# A nanobody against the divalent-cation tolerance protein CutA

The nanobody covered a patch of CutA made of helices, strand edges and loops, where acidic side chains lay among aromatic and aliphatic ones. This CutA came from the Bacteroidota/Chlorobiota group.

Target sequence: MIASSVAIVITSFPDSEVASEVVNTLVAENLAACGTISGPSRSIYRWKGEVVQENEHTIILKTHQQCVTKLVNRLTTLHPYEVPEVLVFPAQSAAEGYESWVTSQCSRQFPTDPGSD

Starting nanobody: QVQLVQSGGGLVQAGGSLRLSCAASVRVDKIYAMGWYRQAPGKQRELVADIRYLGRINYADSGKGRFTISRDNAKNTVYLQMNRLKPEDTAVYYCHALRYLPGREEAWGQGTQVTVSS

Folding the sequences together gives this model.
Amino acid sequence: MIASSVAIVITSFPDSEVASEVVNTLVAENLAACGTISGPSRSIYRWKGEVVQENEHTIILKTHQQCVTKLVNRLTTLHPYEVPEVLVFPAQSAAEGYESWVTSQCSRQFPTDPGSD
Amino acid sequence: QVQLVQSGGGLVQAGGSLRLSCAASVRVDKIYAMGWYRQAPGKQRELVADIRYLGRINYADSGKGRFTISRDNAKNTVYLQMNRLKPEDTAVYYCHALRYLPGREEAWGQGTQVTVSS
Repeated sequence: MIASSVAIVITSFPDSEVASEVVNTLVAENLAACGTISGPSRSIYRWKGEVVQENEHTIILKTHQQCVTKLVNRLTTLHPYEVPEVLVFPAQSAAEGYESWVTSQCSRQFPTDPGSD
Repeated sequence: QVQLVQSGGGLVQAGGSLRLSCAASVRVDKIYAMGWYRQAPGKQRELVADIRYLGRINYADSGKGRFTISRDNAKNTVYLQMNRLKPEDTAVYYCHALRYLPGREEAWGQGTQVTVSS
């Protein structure tokens, strides 16, 4: 068992209240087991030929690998940015109890096609 | 760059109504916040009302209960219905839009005079 079934999704929002609404929706729909909203954070990037600085909020979502596609699609639809940062990382490992908990929170959204073969 | 074109405004008696319109050059359902500010002579520009992403609406206390903001996605237009107008509502009203691409962009309309006579 090299990698966990837990996946981490990182995104950025301009406003903590909108972020809270979106994270609440994703958790309520069982697309994420939890989401952490951090910030405000300073983002530094190039925009229209200039290096700019903006305050943003970093969101870290934890979900099951089998839910990643549905989660990313739903998050992109709900996201206030036209071109949002949405990055997916596999967890290298997870504590056994935490991995089981994430699975239980997301299992309703697992694909129903058994794919037995 | 977003361009905002305002219409409406003018002179009205106290107790009357006006509707302000603001048309955007981009889809208004892709704008993070769009709404209205006003500036009376000798005062700072202040928020009147806006519609935030996911449809959240905010009203400043000065117009709460009398003003209604709405959005028509098909026409890319935001409206401010102002009822029971008071002389204190006399100001230049500015449409404002805030969007995120990844970069932050703001745009202002040209301004519309609203004058409420007693």

All structures and binding effects described here were computed, and none was measured. Residues are numbered sequentially along each chain, without an antibody numbering scheme. Substitutions always belong to the nanobody, and each mutant was compared with the parent sequence, meaning the best design up to that point.

## Contacts across the three binding loops

The first mutant paired Lys30Glu in CDR1 with Tyr53Phe in CDR2. Lys30 grazed CutA's Glu82, while Tyr53 lay against the target's Leu78, His79 and Pro80 and hydrogen-bonded to the backbone of residues 77–79. The mutant was predicted to be a weaker binder than the parent sequence. It had no reliable pose, though both the missing hydroxyl and the added negative charge could have hurt.

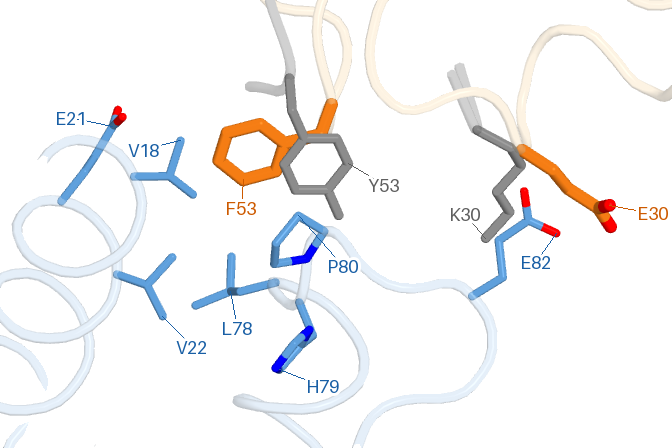
Tyr53Phe and Lys30Glu near CutA's Leu78, His79, Pro80 and Glu82, with old side chains gray, new ones orange and target residues blue. Throughout, dashed lines are the polar contacts of just the one model drawn; the discussion ignores those that don't recur across predictions.

Leu101Asp changed a CDR3 residue that rested on CutA's Trp47 and Glu82 and shared a backbone hydrogen bond with its Val83. This mutant performed worse in the prediction. Its placement was uncertain, but a carboxylate would probably be a poor fit between an indole ring and another acid.

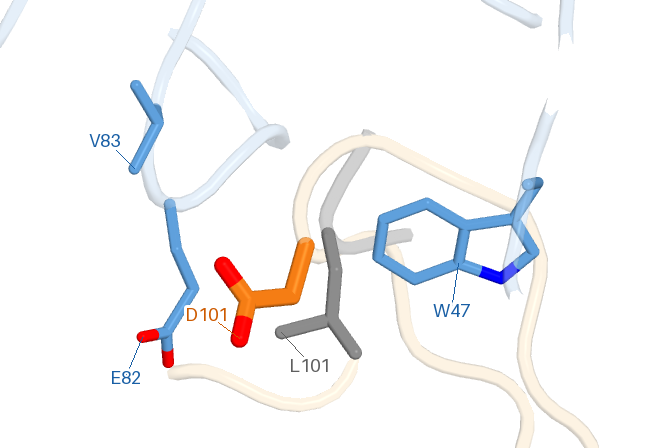
Leu101Asp beside CutA's Trp47, Glu82 and Val83.

Tyr32Arg came with Gly103Phe. Tyr32 covered the target's Pro14, Val18 and Pro80 and hydrogen-bonded to its Asp15; Gly103 lightly brushed CutA's Tyr45 and Trp47. The expected effect on affinity was detrimental. With no dependable pose, the cost of losing one ring could not be separated from that of adding another.

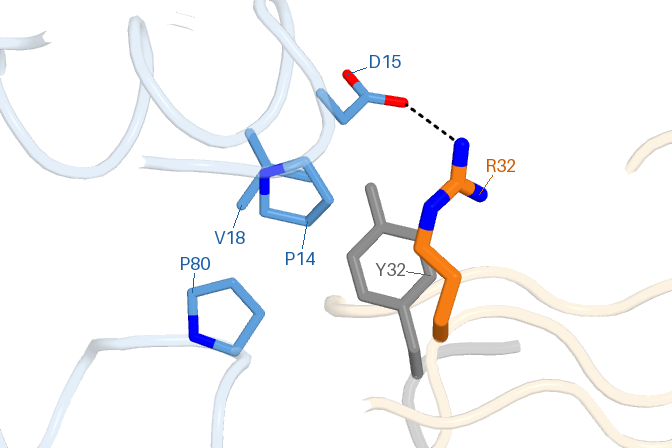
Tyr32Arg among CutA's Pro14, Asp15, Val18 and Pro80.

Tyr100Arg and Leu101Val altered neighbors in CDR3. Tyr100 lay on CutA's Pro14 and Tyr81, and Leu101 on its Trp47 and Glu82. The modelled interface was plausibly more stable, and this mutant became the parent sequence. Arg100 formed a salt bridge with the target's Glu54 and both stacked against and hydrogen-bonded to its Tyr81. Val101 still touched Trp47, both positions kept their backbone hydrogen bonds, and the nanobody's Arg104 also paired with Glu54. Better charge matching was a likely reason, although neither substitution was tested alone.

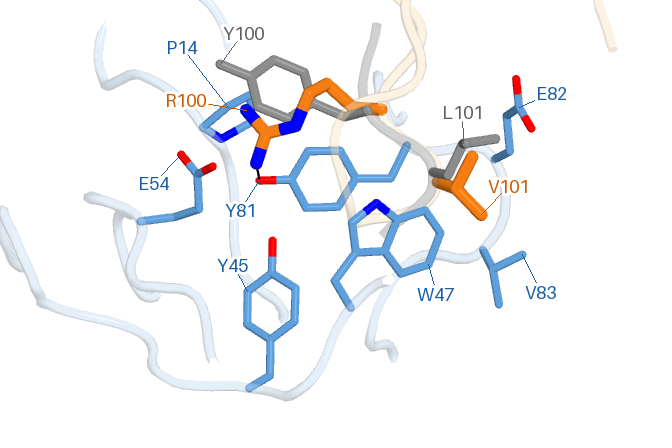
Tyr100Arg and Leu101Val with CutA's Trp47, Glu54, Tyr81, Glu82 and Val83.

## Around the target's Pro80 and Trp47

Tyr32Lys and Tyr53Phe changed two residues that met CutA's Pro80. Tyr32 also reached the target's Pro14 and Asp15, and Tyr53 hydrogen-bonded to the backbone of its Leu78 and His79. Set against the parent sequence, the mutant was a weaker predicted binder. No trustworthy pose emerged, but lysine may have replaced the ring's flat surface poorly.

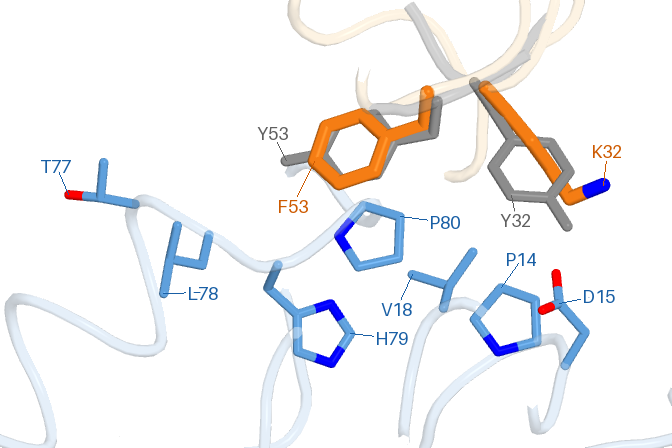
Tyr53Phe and Tyr32Lys near CutA's Pro14, Asp15, Leu78, His79 and Pro80.

Tyr53Phe was next combined with Leu54His, at a CDR2 position that leaned on CutA's Glu21. The pair was predicted to perform on par with the parent sequence, which was retained. Phe53 sat against the target's Val18, His79 and Pro80, while His54 only skimmed its Val18 and Glu21. The Tyr53 hydroxyl therefore seemed dispensable here, suggesting that the partner substitutions had mattered in the earlier Phe53 mutants.

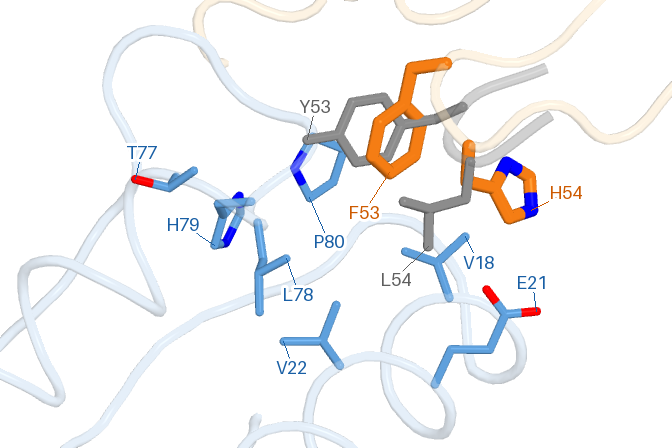
Tyr53Phe and Leu54His with CutA's Val18, Glu21, His79 and Pro80.

Val101Leu restored the starting residue alongside Gly103Pro. Val101 rested on CutA's Trp47, which Gly103 scarcely reached. The computed effect on affinity was detrimental. Leu101 regained the target's Glu82 and Pro103 pressed on its Tyr45 and Trp47, but the nanobody's Arg104 lost a backbone hydrogen bond to Trp47. Proline may have restricted a loop shape that glycine allowed.

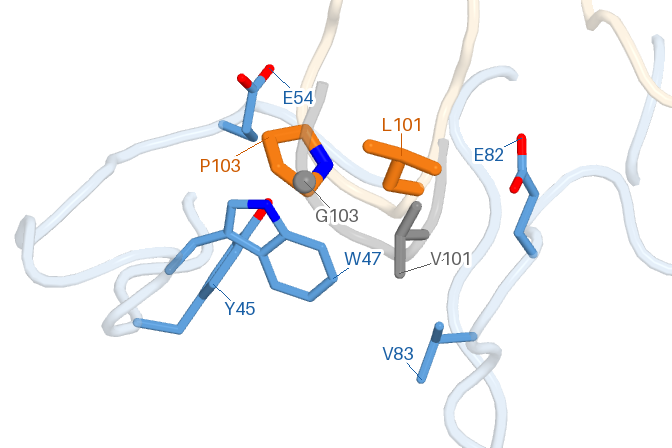
Val101Leu and Gly103Pro beside CutA's Tyr45, Trp47, Glu82 and Val83.

## The acidic patches and their neighbors

Arg56Ser and Arg99Gly removed two positive charges. Arg56 in CDR2 formed salt bridges with CutA's Glu17 and Glu21, and Arg99 in CDR3 with its Glu82. The predicted interface was plausibly far less stable. The mutant could not be placed with confidence; its small residues presumably gave up both charge pairing and surface coverage.

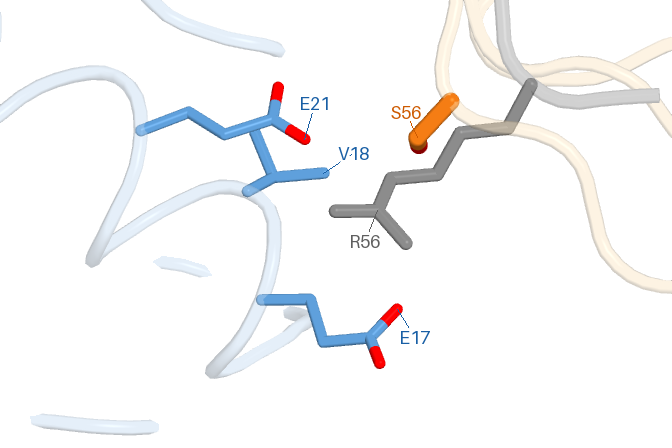
Arg56Ser facing CutA's Glu17, Val18 and Glu21.

Lys30Asn and Gly103Phe changed two peripheral contacts. Lys30 now grazed CutA's Thr76, Thr77, His79 and Pro80, and Gly103 its Tyr45 and Trp47. The mutant was predicted to be a much weaker binder and had no credible pose. Those faint contacts did not explain the loss, although Phe103 had now appeared in two unfavorable mutants.

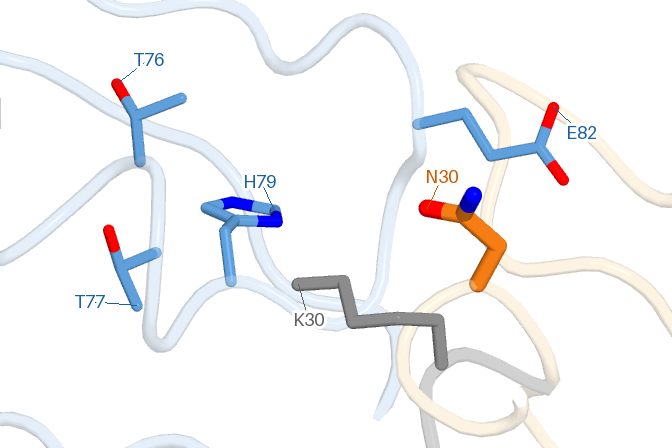
Lys30Asn, laid onto the earlier design's pose, near CutA's Thr76, Thr77 and His79.

Tyr32Val and Tyr53Arg replaced both rings bordering the target's Pro80, including the one that hydrogen-bonded to its Asp15. Against CutA, this mutant was expected to perform worse than the parent sequence. Its pose was unresolved, but valine was probably too short to cover Pro14 and could not donate the side-chain hydrogen bond.

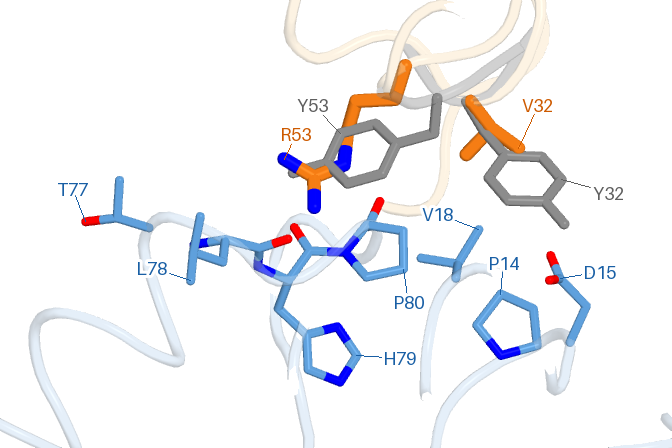
Tyr53Arg and Tyr32Val, laid onto the earlier design's pose, near CutA's Pro14, Asp15, Leu78 and Pro80.

Arg56Phe, made alone, replaced the residue that paired with CutA's Glu17 and Glu21. The predicted effect on affinity was beneficial, and the substitution was carried forward. Phe56 lay across the target's Glu17, Val18 and Glu21, while the nanobody's Arg52 gained salt bridges to CutA's Asp15 and Glu17. Glutamate has a nonpolar stem, so the ring could apparently cover this helix while a neighbor supplied the charge.

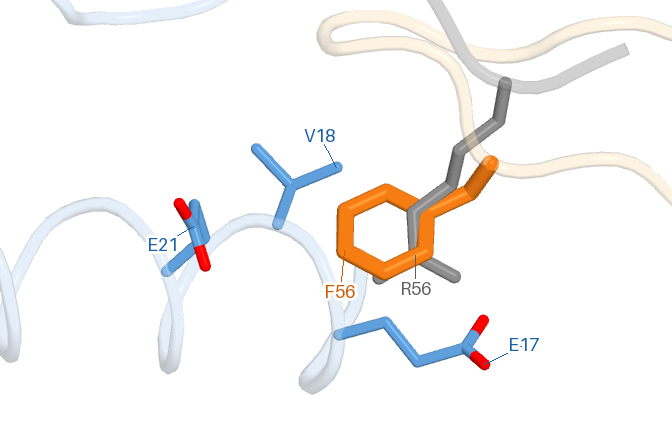
Arg56Phe against CutA's Glu17, Val18 and Glu21.

Phe56Arg reversed that change, together with Glu105Ser. Phe56 covered the target helix, and Glu105 in CDR3 touched CutA's Trp47 and formed a salt bridge with its Lys48. The modelled interface was plausibly less stable. Arg56 recovered its salt bridges, but Arg52 lost both of its own, and Ser105 hardly reached Lys48. The reversal alone could have accounted for the decline, leaving the value of Glu105 uncertain.

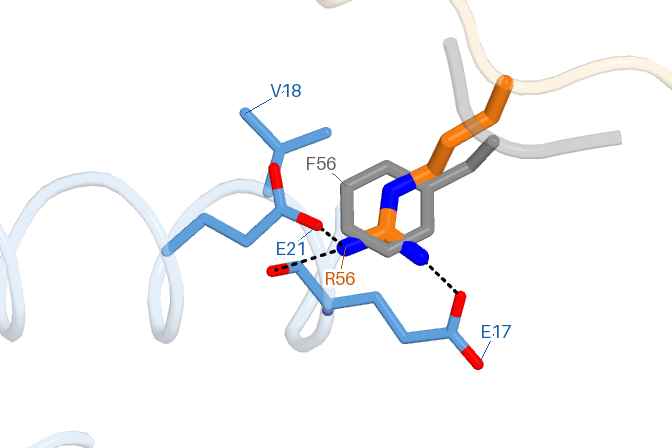
Phe56Arg against CutA's Glu17, Val18 and Glu21.

## The strand edges and the helix face

Leu54Ile accompanied Arg100Lys. Leu54 rested on CutA's Glu21, while Arg100 now bridged the target's Glu54 and Glu56 and hydrogen-bonded to its Tyr81. The mutant was a much weaker binder in the prediction. Ile54 kept its contact, but Lys100 lost both salt bridges and the Tyr81 hydrogen bond, and Arg104 lost its salt bridge too. This pointed toward a need for arginine's reach and multiple hydrogen-bond donors, beyond charge alone.

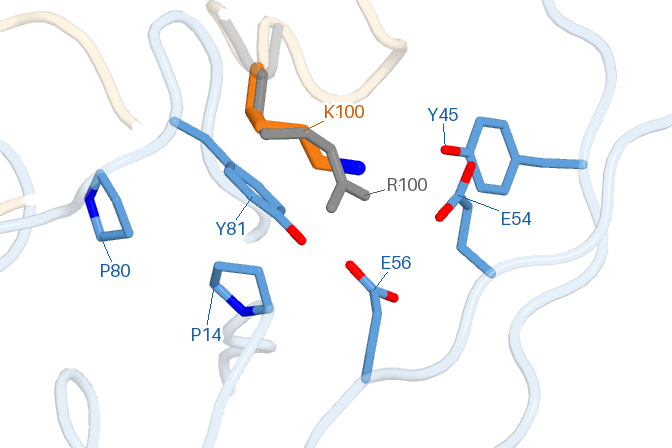
Arg100Lys near CutA's Glu54, Glu56 and Tyr81.

Gly103Leu, on its own, added a side chain where glycine only brushed CutA's Tyr45 and Trp47. It was predicted to perform far worse than the parent sequence. Leu103 did settle against both rings, and no other contacts were lost, so the contacts offered no explanation. A need for glycine's small size or backbone freedom would fit the phenylalanine and proline results as well.

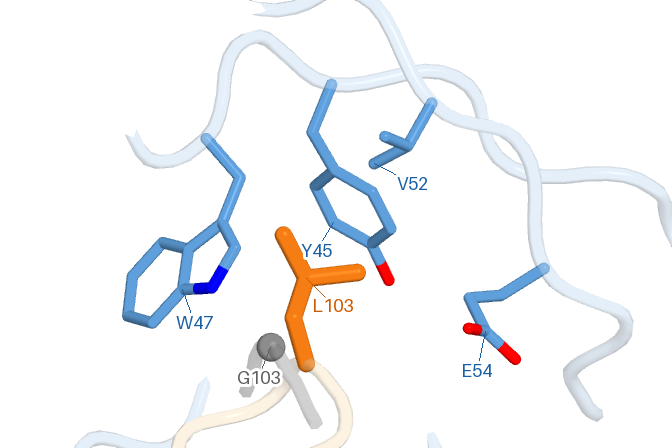
Gly103Leu beside CutA's Tyr45 and Trp47.

Tyr53Thr and Leu54Tyr moved the aromatic ring one place along CDR2. Tyr53 touched CutA's Val18, Leu78, His79 and Pro80 and hydrogen-bonded to the target backbone, whereas Leu54 met only its Glu21. The expected effect on affinity was beneficial, making this the new parent sequence. Thr53 made little contact, but Tyr54 spread over the target's Val18, Glu21 and Val22 and hydrogen-bonded to the backbone of its Leu78. The pair seemed to cover the helix better while keeping a backbone anchor.

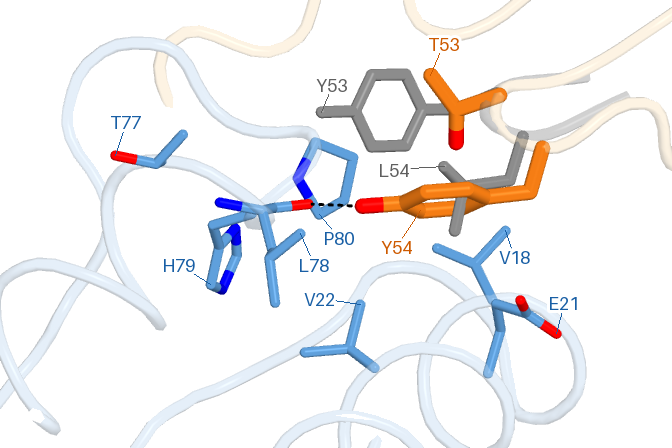
Tyr53Thr and Leu54Tyr with CutA's Val18, Glu21, Val22, Leu78 and Pro80.

Phe56Tyr was paired with Pro102Leu. Phe56 lay on CutA's Glu17, Val18 and Glu21, and Pro102 in CDR3 on its Tyr81. The computed interface was plausibly much less stable. No convincing pose was found, so either the added hydroxyl or the loss of proline's rigidity could have been responsible.

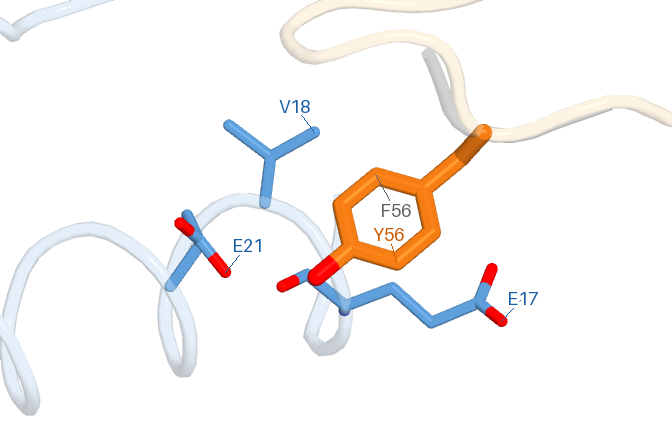
Phe56Tyr, laid onto the earlier design's pose, near CutA's Glu17, Val18 and Glu21.

Phe56Lys and Val101Asn made two nonpolar residues polar, one on the target helix and one on its Trp47. This mutant was predicted to be a far weaker binder. Lys56 paired with CutA's Glu17 but left Val18 and Glu21, and Arg52 again lost its salt bridges. Asn101 touched the target's Trp47, Glu82 and Val83 and hydrogen-bonded to the Val83 backbone. Both substitutions may have traded away useful nonpolar contact.

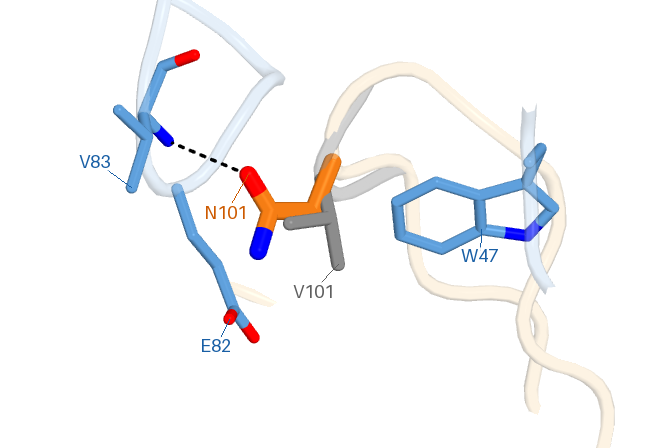
Val101Asn beside CutA's Trp47, Glu82 and Val83.

## The whole interface

The best design carried Tyr53Thr, Leu54Tyr, Arg56Phe, Tyr100Arg and Leu101Val. It was predicted to bind far better than the starting nanobody, with moderate confidence in the modelled interface.

Final nanobody: QVQLVQSGGGLVQAGGSLRLSCAASVRVDKIYAMGWYRQAPGKQRELVADIRTYGFINYADSGKGRFTISRDNAKNTVYLQMNRLKPEDTAVYYCHALRRVPGREEAWGQGTQVTVSS

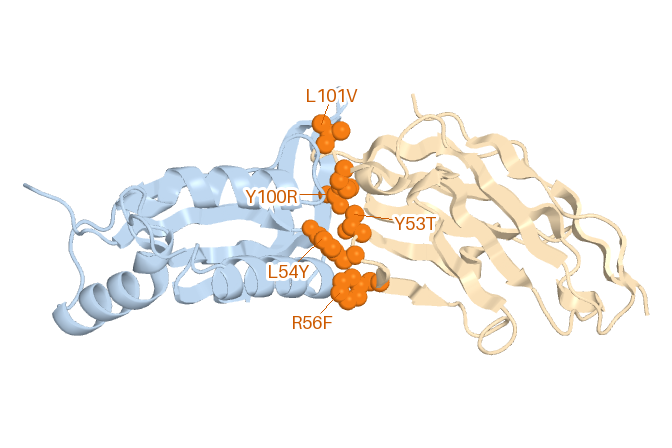
The final complex, with CutA pale blue, the nanobody pale orange and side chains that differ from the start as orange spheres.

On CutA's helix, the predictions favored aromatic coverage from the nanobody's Phe56 and from Tyr54 with a small neighbor at 53. Arg52 supplied the charge for the target's Asp15 and Glu17. Tyr32 covered CutA's Pro14 and hydrogen-bonded to its Asp15, and every mutant lacking it fared worse, though each carried a second substitution.

In CDR3, the predictions favored arginine at 100, between the target's Tyr81 and acidic strand residues, a compact nonpolar residue at 101 against its Trp47, and glycine at 103. Backbone hydrogen bonds to CutA's Glu82 and Val83 held this loop in the model. Arg99, Arg104 and Glu105 paired with the target's Glu82, Glu54 and Lys48, respectively, and Pro102 rested on its Tyr81, though their individual contributions remained unknown.

The clearest things to avoid were aspartate at 101 and a bulky side chain at 103, with lysine at 100 also suspect. Although this surface was acidic, the predictions favored positive charge only at particular positions, and at 56 they preferred a phenyl ring to arginine.